# Fitting a nanobody to a GIY-YIG domain

How can a binder cover exposed hydrophobic side chains while accommodating the charges and backbone groups around them? This site on a bacterial GIY-YIG domain-containing protein poses that problem across a strand and neighboring helices.

Target sequence: MTYFVYILLCSDNTYYTGCTNNLDRRLKEHNNSKKGAHYTKIRRPVKLVYKKEFKILKNARRREKEIKNWTRERKKALLKEFE

Starting nanobody (VHH): EVQLVESGGGVVQPGGSLRLSCAASGFTISNEAMYWYRQAAGIERELIASIFPGVYTDYVKSVKGRFTISRDNSENTMYLQMNSLRAEDTGLYYCAKNKGDTIVLFSGRNPKYLYWGQGTLVTVSS

The predicted pose of the binder on its target:
């Protein structure tokens, strides 16, 4: 099973970090569903700006926690690395 | 192995329509950012449309309102519906995907991080 750690850019230019096994479904939930996260529901629309795949959930959760602890500048630096 | 195979190009008159297909293998398209590019003779490839996980799509101004990017997850195939074609739409059309587990970027600006198809030729002429 594949797990994804992802970063969303919200309408207020803040970032949201998450982890899922189905990016397409989760992005639909963030933008269009009552099942979306509160943070992203009030900041719609949100756009996918980063993903990374993992085979093991524990590794995905570790990466998610790492990214959640980053400053905004560090997240921007990661995204800029692949421009 | 990631493979992208474009089809559906051809010769069409101005004002006409074509539907391009990009058959994908080696990955699940619903989890990826995917793109259409075009290349006119003598110029560099131009990003024209993007589709992202969820329902988000984006277009360059020159095609917005005329072209529609979509995908069929059951067929693992991306499409570009091209309406109201103009002579300046003539070119080689490529589908593209971000490499591996690399970052998904807006608009697919950095071609070195993309897998490419072989291209399908669209000619708009009277």

All structures and binding changes here are computational predictions, not experimental observations. Each step is compared with the baseline, the best design so far. Numbering runs sequentially along each chain, not by an antibody scheme, and residues belong to the binder unless assigned to the target.

## 1. S30R and P53F

What happens with S30R in CDR1 and P53F in CDR2?

The predicted effect is negative, so the start remains the baseline. S30 originally rests against target D24, and P53 against target L23 and L48. The larger replacements may crowd these spots, but the variant cannot be placed reliably enough to tell.

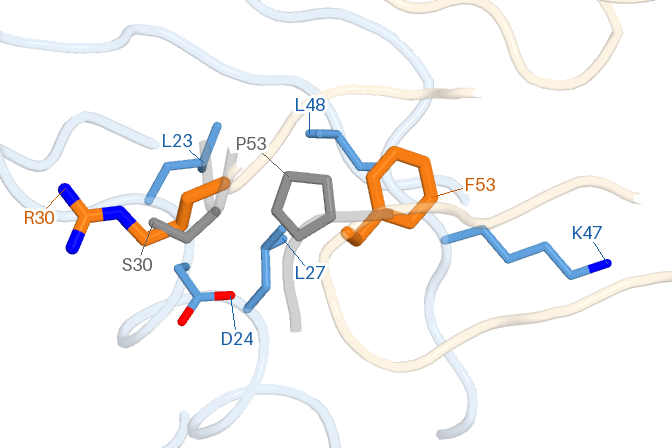
S30R and P53F near target L23, D24 and L48, with old side chains gray, new ones orange and target residues blue. Here and below, any dashes link polar atoms that lie close in one sampled model; some don't hold up in repeat predictions, and the text doesn't count them.

## 2. F52L and T102V

How does the design respond to F52L in CDR2 and T102V in CDR3?

It is expected to be a stronger binder and becomes the baseline. Position 52 only grazes target L48 either way. T102 hardly reaches target K51, whereas V102 meets target L79 and F82, and positions 101 and 103 gain backbone hydrogen bonds to target K51 and V49. Trading a hydroxyl for a methyl plausibly seats the loop on this hydrophobic patch, though F52L may contribute.

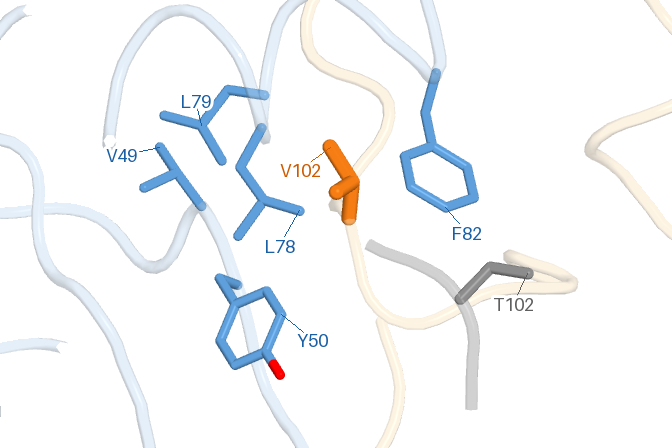
T102V near target L79 and F82, with the old binder laid onto the new pose.

## 3. D101N and R109G

What follows from removing two CDR3 charges with D101N and R109G?

The predicted effect is positive, and both substitutions carry forward. N101 gives up a salt bridge to target K52 but keeps its backbone bond and lies along target Y50, K51 and K52. G109 loses arginine's hydrogen bond to the target F82 backbone, while N110 reaches target E83. A neutral amide may be cheaper to bury than a carboxylate, but neither substitution is tested alone.

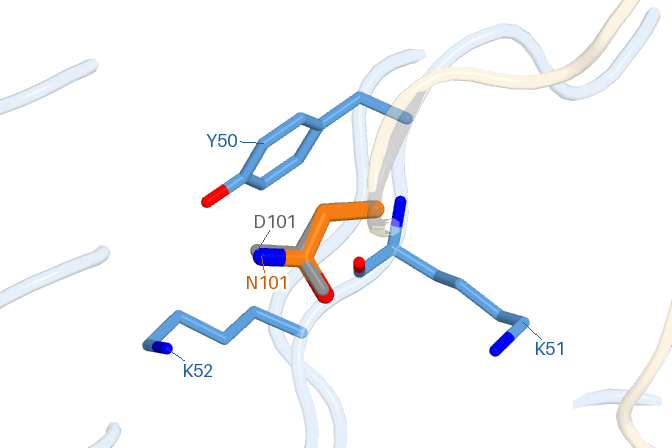
D101N beside target Y50, K51 and K52.

## 4. G54S and L105Q

What do G54S in CDR2 and L105Q in CDR3 do?

A weaker binder is expected, and the baseline stands. S54 keeps the backbone hydrogen bond to target D24 and adds contact with target L27 and K28. Q105 hydrogen-bonds to target K47, which leucine only brushed. However, V55 leaves target K28 and N110 leaves target E83, so the new contacts may come at the expense of better ones.

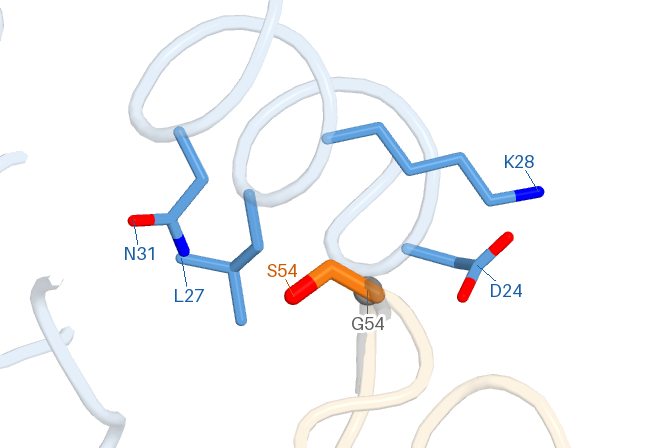
G54S near target D24, L27 and K28.

## 5. N31I and Y113K

How do N31I in CDR1 and Y113K in CDR3 fare?

The predicted effect is strongly negative, and neither is kept. I31 extends beyond target F4 to target L23, D24 and K51, while K113 stays against target F82 and bonds to the target E81 backbone. Meanwhile S30, P53 and G54 lose contacts with target L23 or D24, suggesting a disturbed fit against that helix.

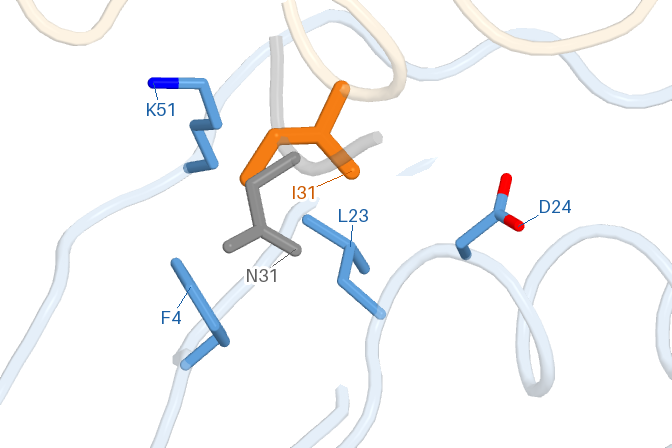
N31I among target F4, L23, D24 and K51.

## 6. V55G and V102I

What if CDR2 takes V55G and CDR3 takes V102I?

The predicted effect is roughly neutral, leaving the baseline unchanged. G55 loses valine's contact with target K28. I102 retains target L79 and F82 and also reaches target Y50 and L78. A loss and a gain may cancel, or both may matter little.

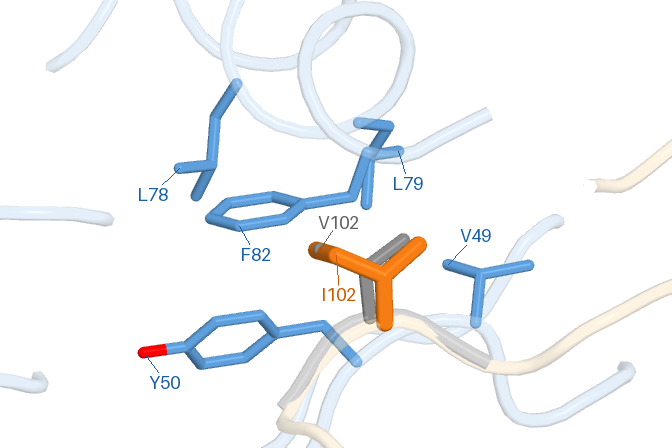
V102I against target Y50, L78, L79 and F82.

## 7. E32D and V55D

Where do E32D in CDR1 and V55D in CDR2 lead?

This variant is expected to be a stronger binder and replaces the baseline. The shorter D32 preserves the salt bridge to target K51 and now also nestles against it. D55 turns a nonpolar contact with target K28 into a salt bridge, despite the like charge of nearby target D24. Either acid–lysine pairing could account for the gain.

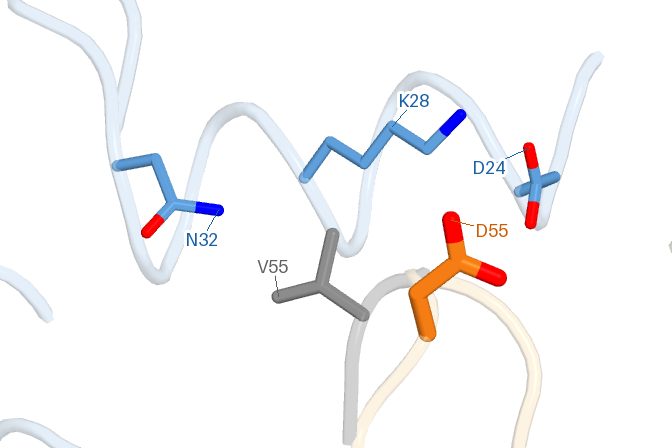
V55D near target D24, K28 and N32.

## 8. I103V and Y113K

What comes of I103V and Y113K, both in CDR3?

Their predicted effect is negative, so they are dropped. V103 preserves the contacts with target L48 and V49, including the backbone bond. K113 exchanges tyrosine's packing against target F82 for a bond to that residue's backbone and contact with target E83, which N110 loses. Reduced hydrophobic coverage at either position is a plausible cost.

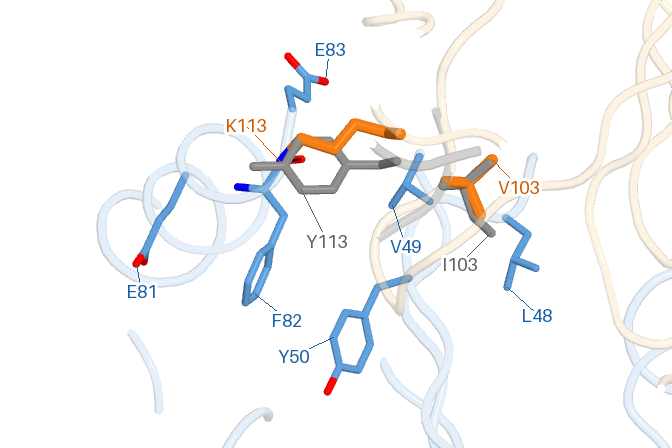
I103V and Y113K with target L48, V49, F82 and E83.

## 9. V102T and Y113R

How does CDR3 respond to V102T with Y113R?

The result is expected to be a much weaker binder and is set aside. T102 still meets target L79 and F82 but brings a hydroxyl to that nonpolar surface. R113 only skims target F82, where tyrosine sat closely. Both substitutions probably make a poorer match for this patch.

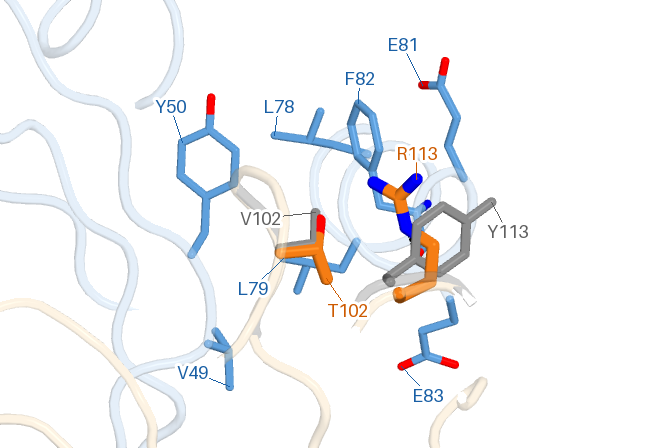
V102T and Y113R around target L79 and F82.

## 10. S30I and G108L

What is the effect of S30I in CDR1 and G108L in CDR3?

It is predicted to be negative, and the baseline holds. I30 touches target D24 as serine did, and L108 presses against target E83, which glycine scarcely reached. Both put hydrocarbon beside a carboxylate, perhaps displacing water without offering a polar partner.

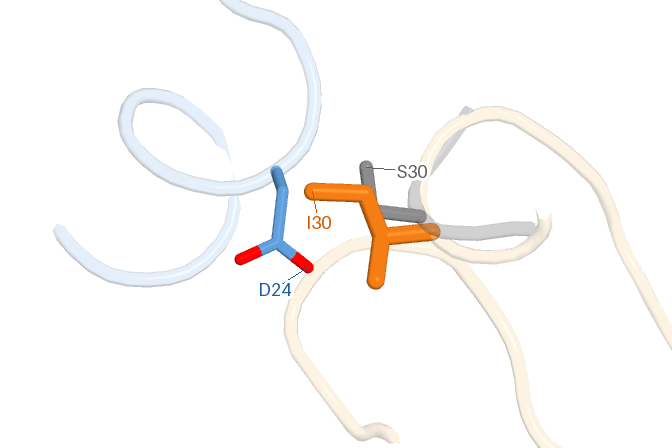
S30I beside target D24.

## 11. N31M and D55I

What happens when CDR1 carries N31M and CDR2 carries D55I?

A much weaker binder is expected, so neither stays. M31 adds target N22 and L23 to its contact with target F4, while I55 touches target K28 without a salt bridge. F106 and S107 gain contacts as Y56 and N110 lose some. The missing charge pair is a likely cost, and bulk at 31 may be another.

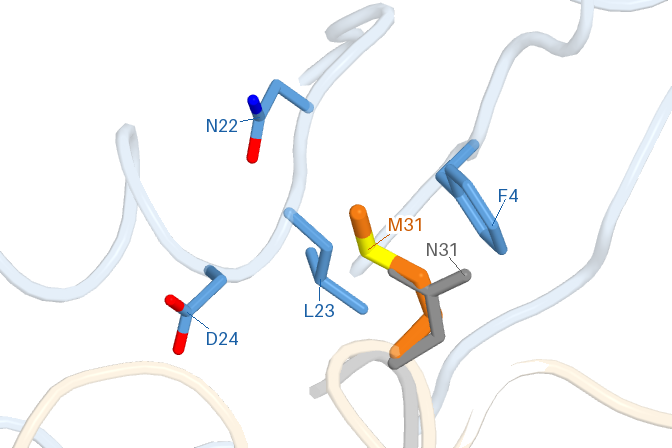
N31M near target F4, N22 and L23.

## 12. N101D and I103G

How do the CDR3 substitutions N101D and I103G affect the design?

The predicted effect is strongly negative, and both are discarded. The binder shifts, both positions lose their backbone bonds to the target strand, and V102 leaves target L79. Glycine removes the side chain that covered target L48 and V49 and adds flexibility, which may loosen the loop. The restored charge at 101 could also contribute.

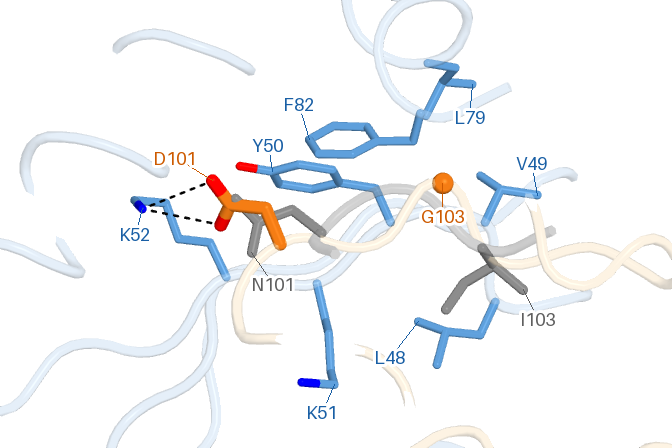
N101D and I103G along target L48 through K52.

## 13. D55K and G108R

What results from D55K in CDR2 and G108R in CDR3?

This design is expected to be a far weaker binder and is not retained. R108 forms a salt bridge with target E83 that glycine could not, but K55 faces target K28 with a like charge. Turning attraction into repulsion at 55 seems to outweigh any benefit from the new pair.

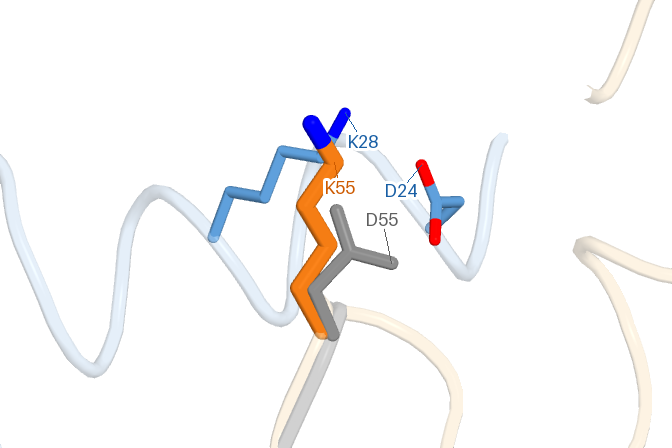
D55K near target D24 and K28.

## 14. V102T and I103V

What if V102T and I103V occur side by side in CDR3?

The predicted effect is large and negative, so the baseline remains. T102 trades target L79 for target Y50 while keeping target F82. The backbone bond at 103 moves from target V49 to target K51, and N101 loses its own. Despite added contacts elsewhere, these small substitutions appear to slide the loop into a less favorable strand alignment.

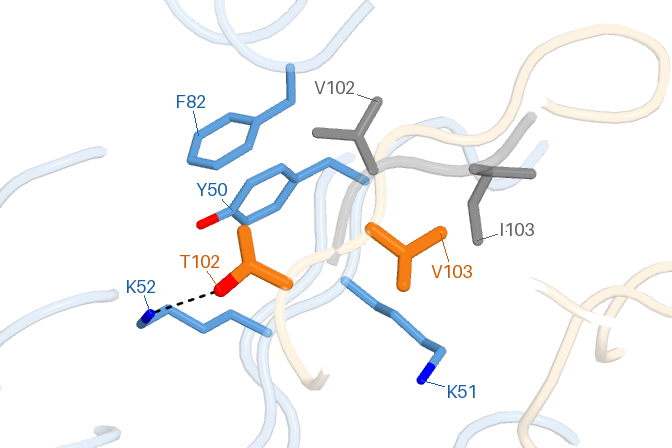
V102T and I103V near target Y50, K51 and F82, with the old binder laid onto the new pose.

## 15. D55G and N101P

How does D55G in CDR2 combine with N101P in CDR3?

The variant is expected to be a much weaker binder and is dropped. Its placement is too uncertain to assign contacts. Glycine cannot keep the salt bridge to target K28, and proline, being rigid and lacking a backbone NH, may disrupt pairing with target K51.

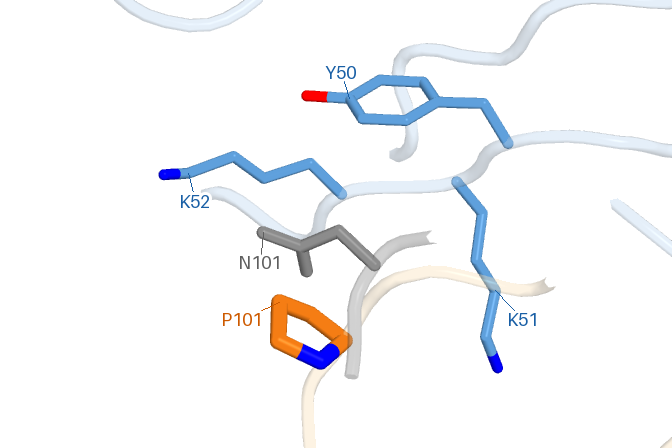
N101P beside target Y50, K51 and K52.

## 16. P53F and N101D

What do P53F in CDR2 and N101D in CDR3 produce?

Their predicted effect is strongly negative, and the baseline is unchanged. No dependable arrangement emerges, so any explanation is tentative. Phenylalanine may not fit where proline meets target L23 and L48, and aspartate may suit the space beside target Y50 and K52 less well than asparagine.

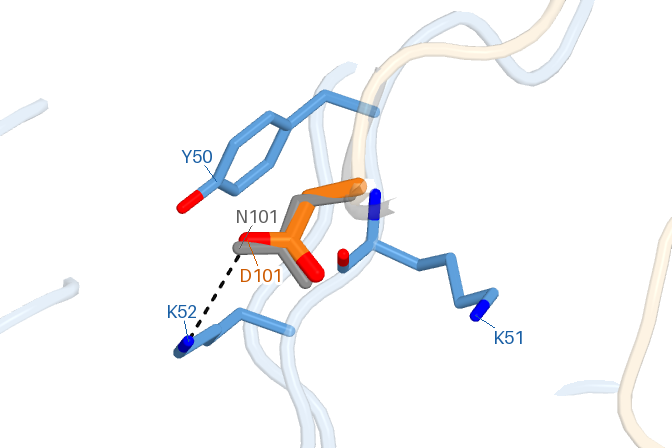
N101D near target Y50, K51 and K52.

## What this target wants

The best design overall comes from step 7 and carries E32D, F52L, V55D, D101N, T102V and R109G. It is expected to be a much stronger binder than the start, and its interface is modelled with confidence.

Final sequence: EVQLVESGGGVVQPGGSLRLSCAASGFTISNDAMYWYRQAAGIERELIASILPGDYTDYVKSVKGRFTISRDNSENTMYLQMNSLRAEDTGLYYCAKNKGNVIVLFSGGNPKYLYWGQGTLVTVSS

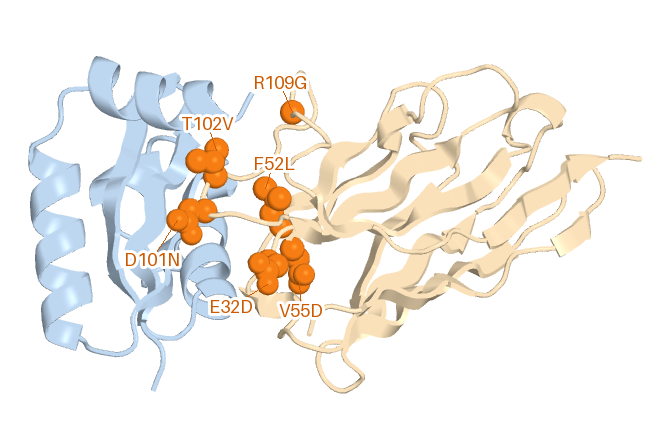
The final complex, with the target pale blue, the binder pale orange and side chains that differ from the start as orange spheres.

Because substitutions come in pairs, preferences at single positions remain inferences. The predictions favor a CDR3 that pairs its backbone with target V49 and K51, using neutral asparagine at 101 and isoleucine at 103. They favor valine, or possibly isoleucine, at 102 against target L79 and F82, with aromatic Y113 also covering target F82.

Around this core, the favored design matches charges: D32 with target K51, D55 with target K28, and the unvaried framework residue R71 with target D24. Compact S30, N31, P53 and G54 fit around target F4, L23 and D24.

The predictions argue against bulk at those compact positions, a hydroxyl at 102, a shortened side chain at 103, positive charge at 55 or 113, and proline or glycine where the backbones pair.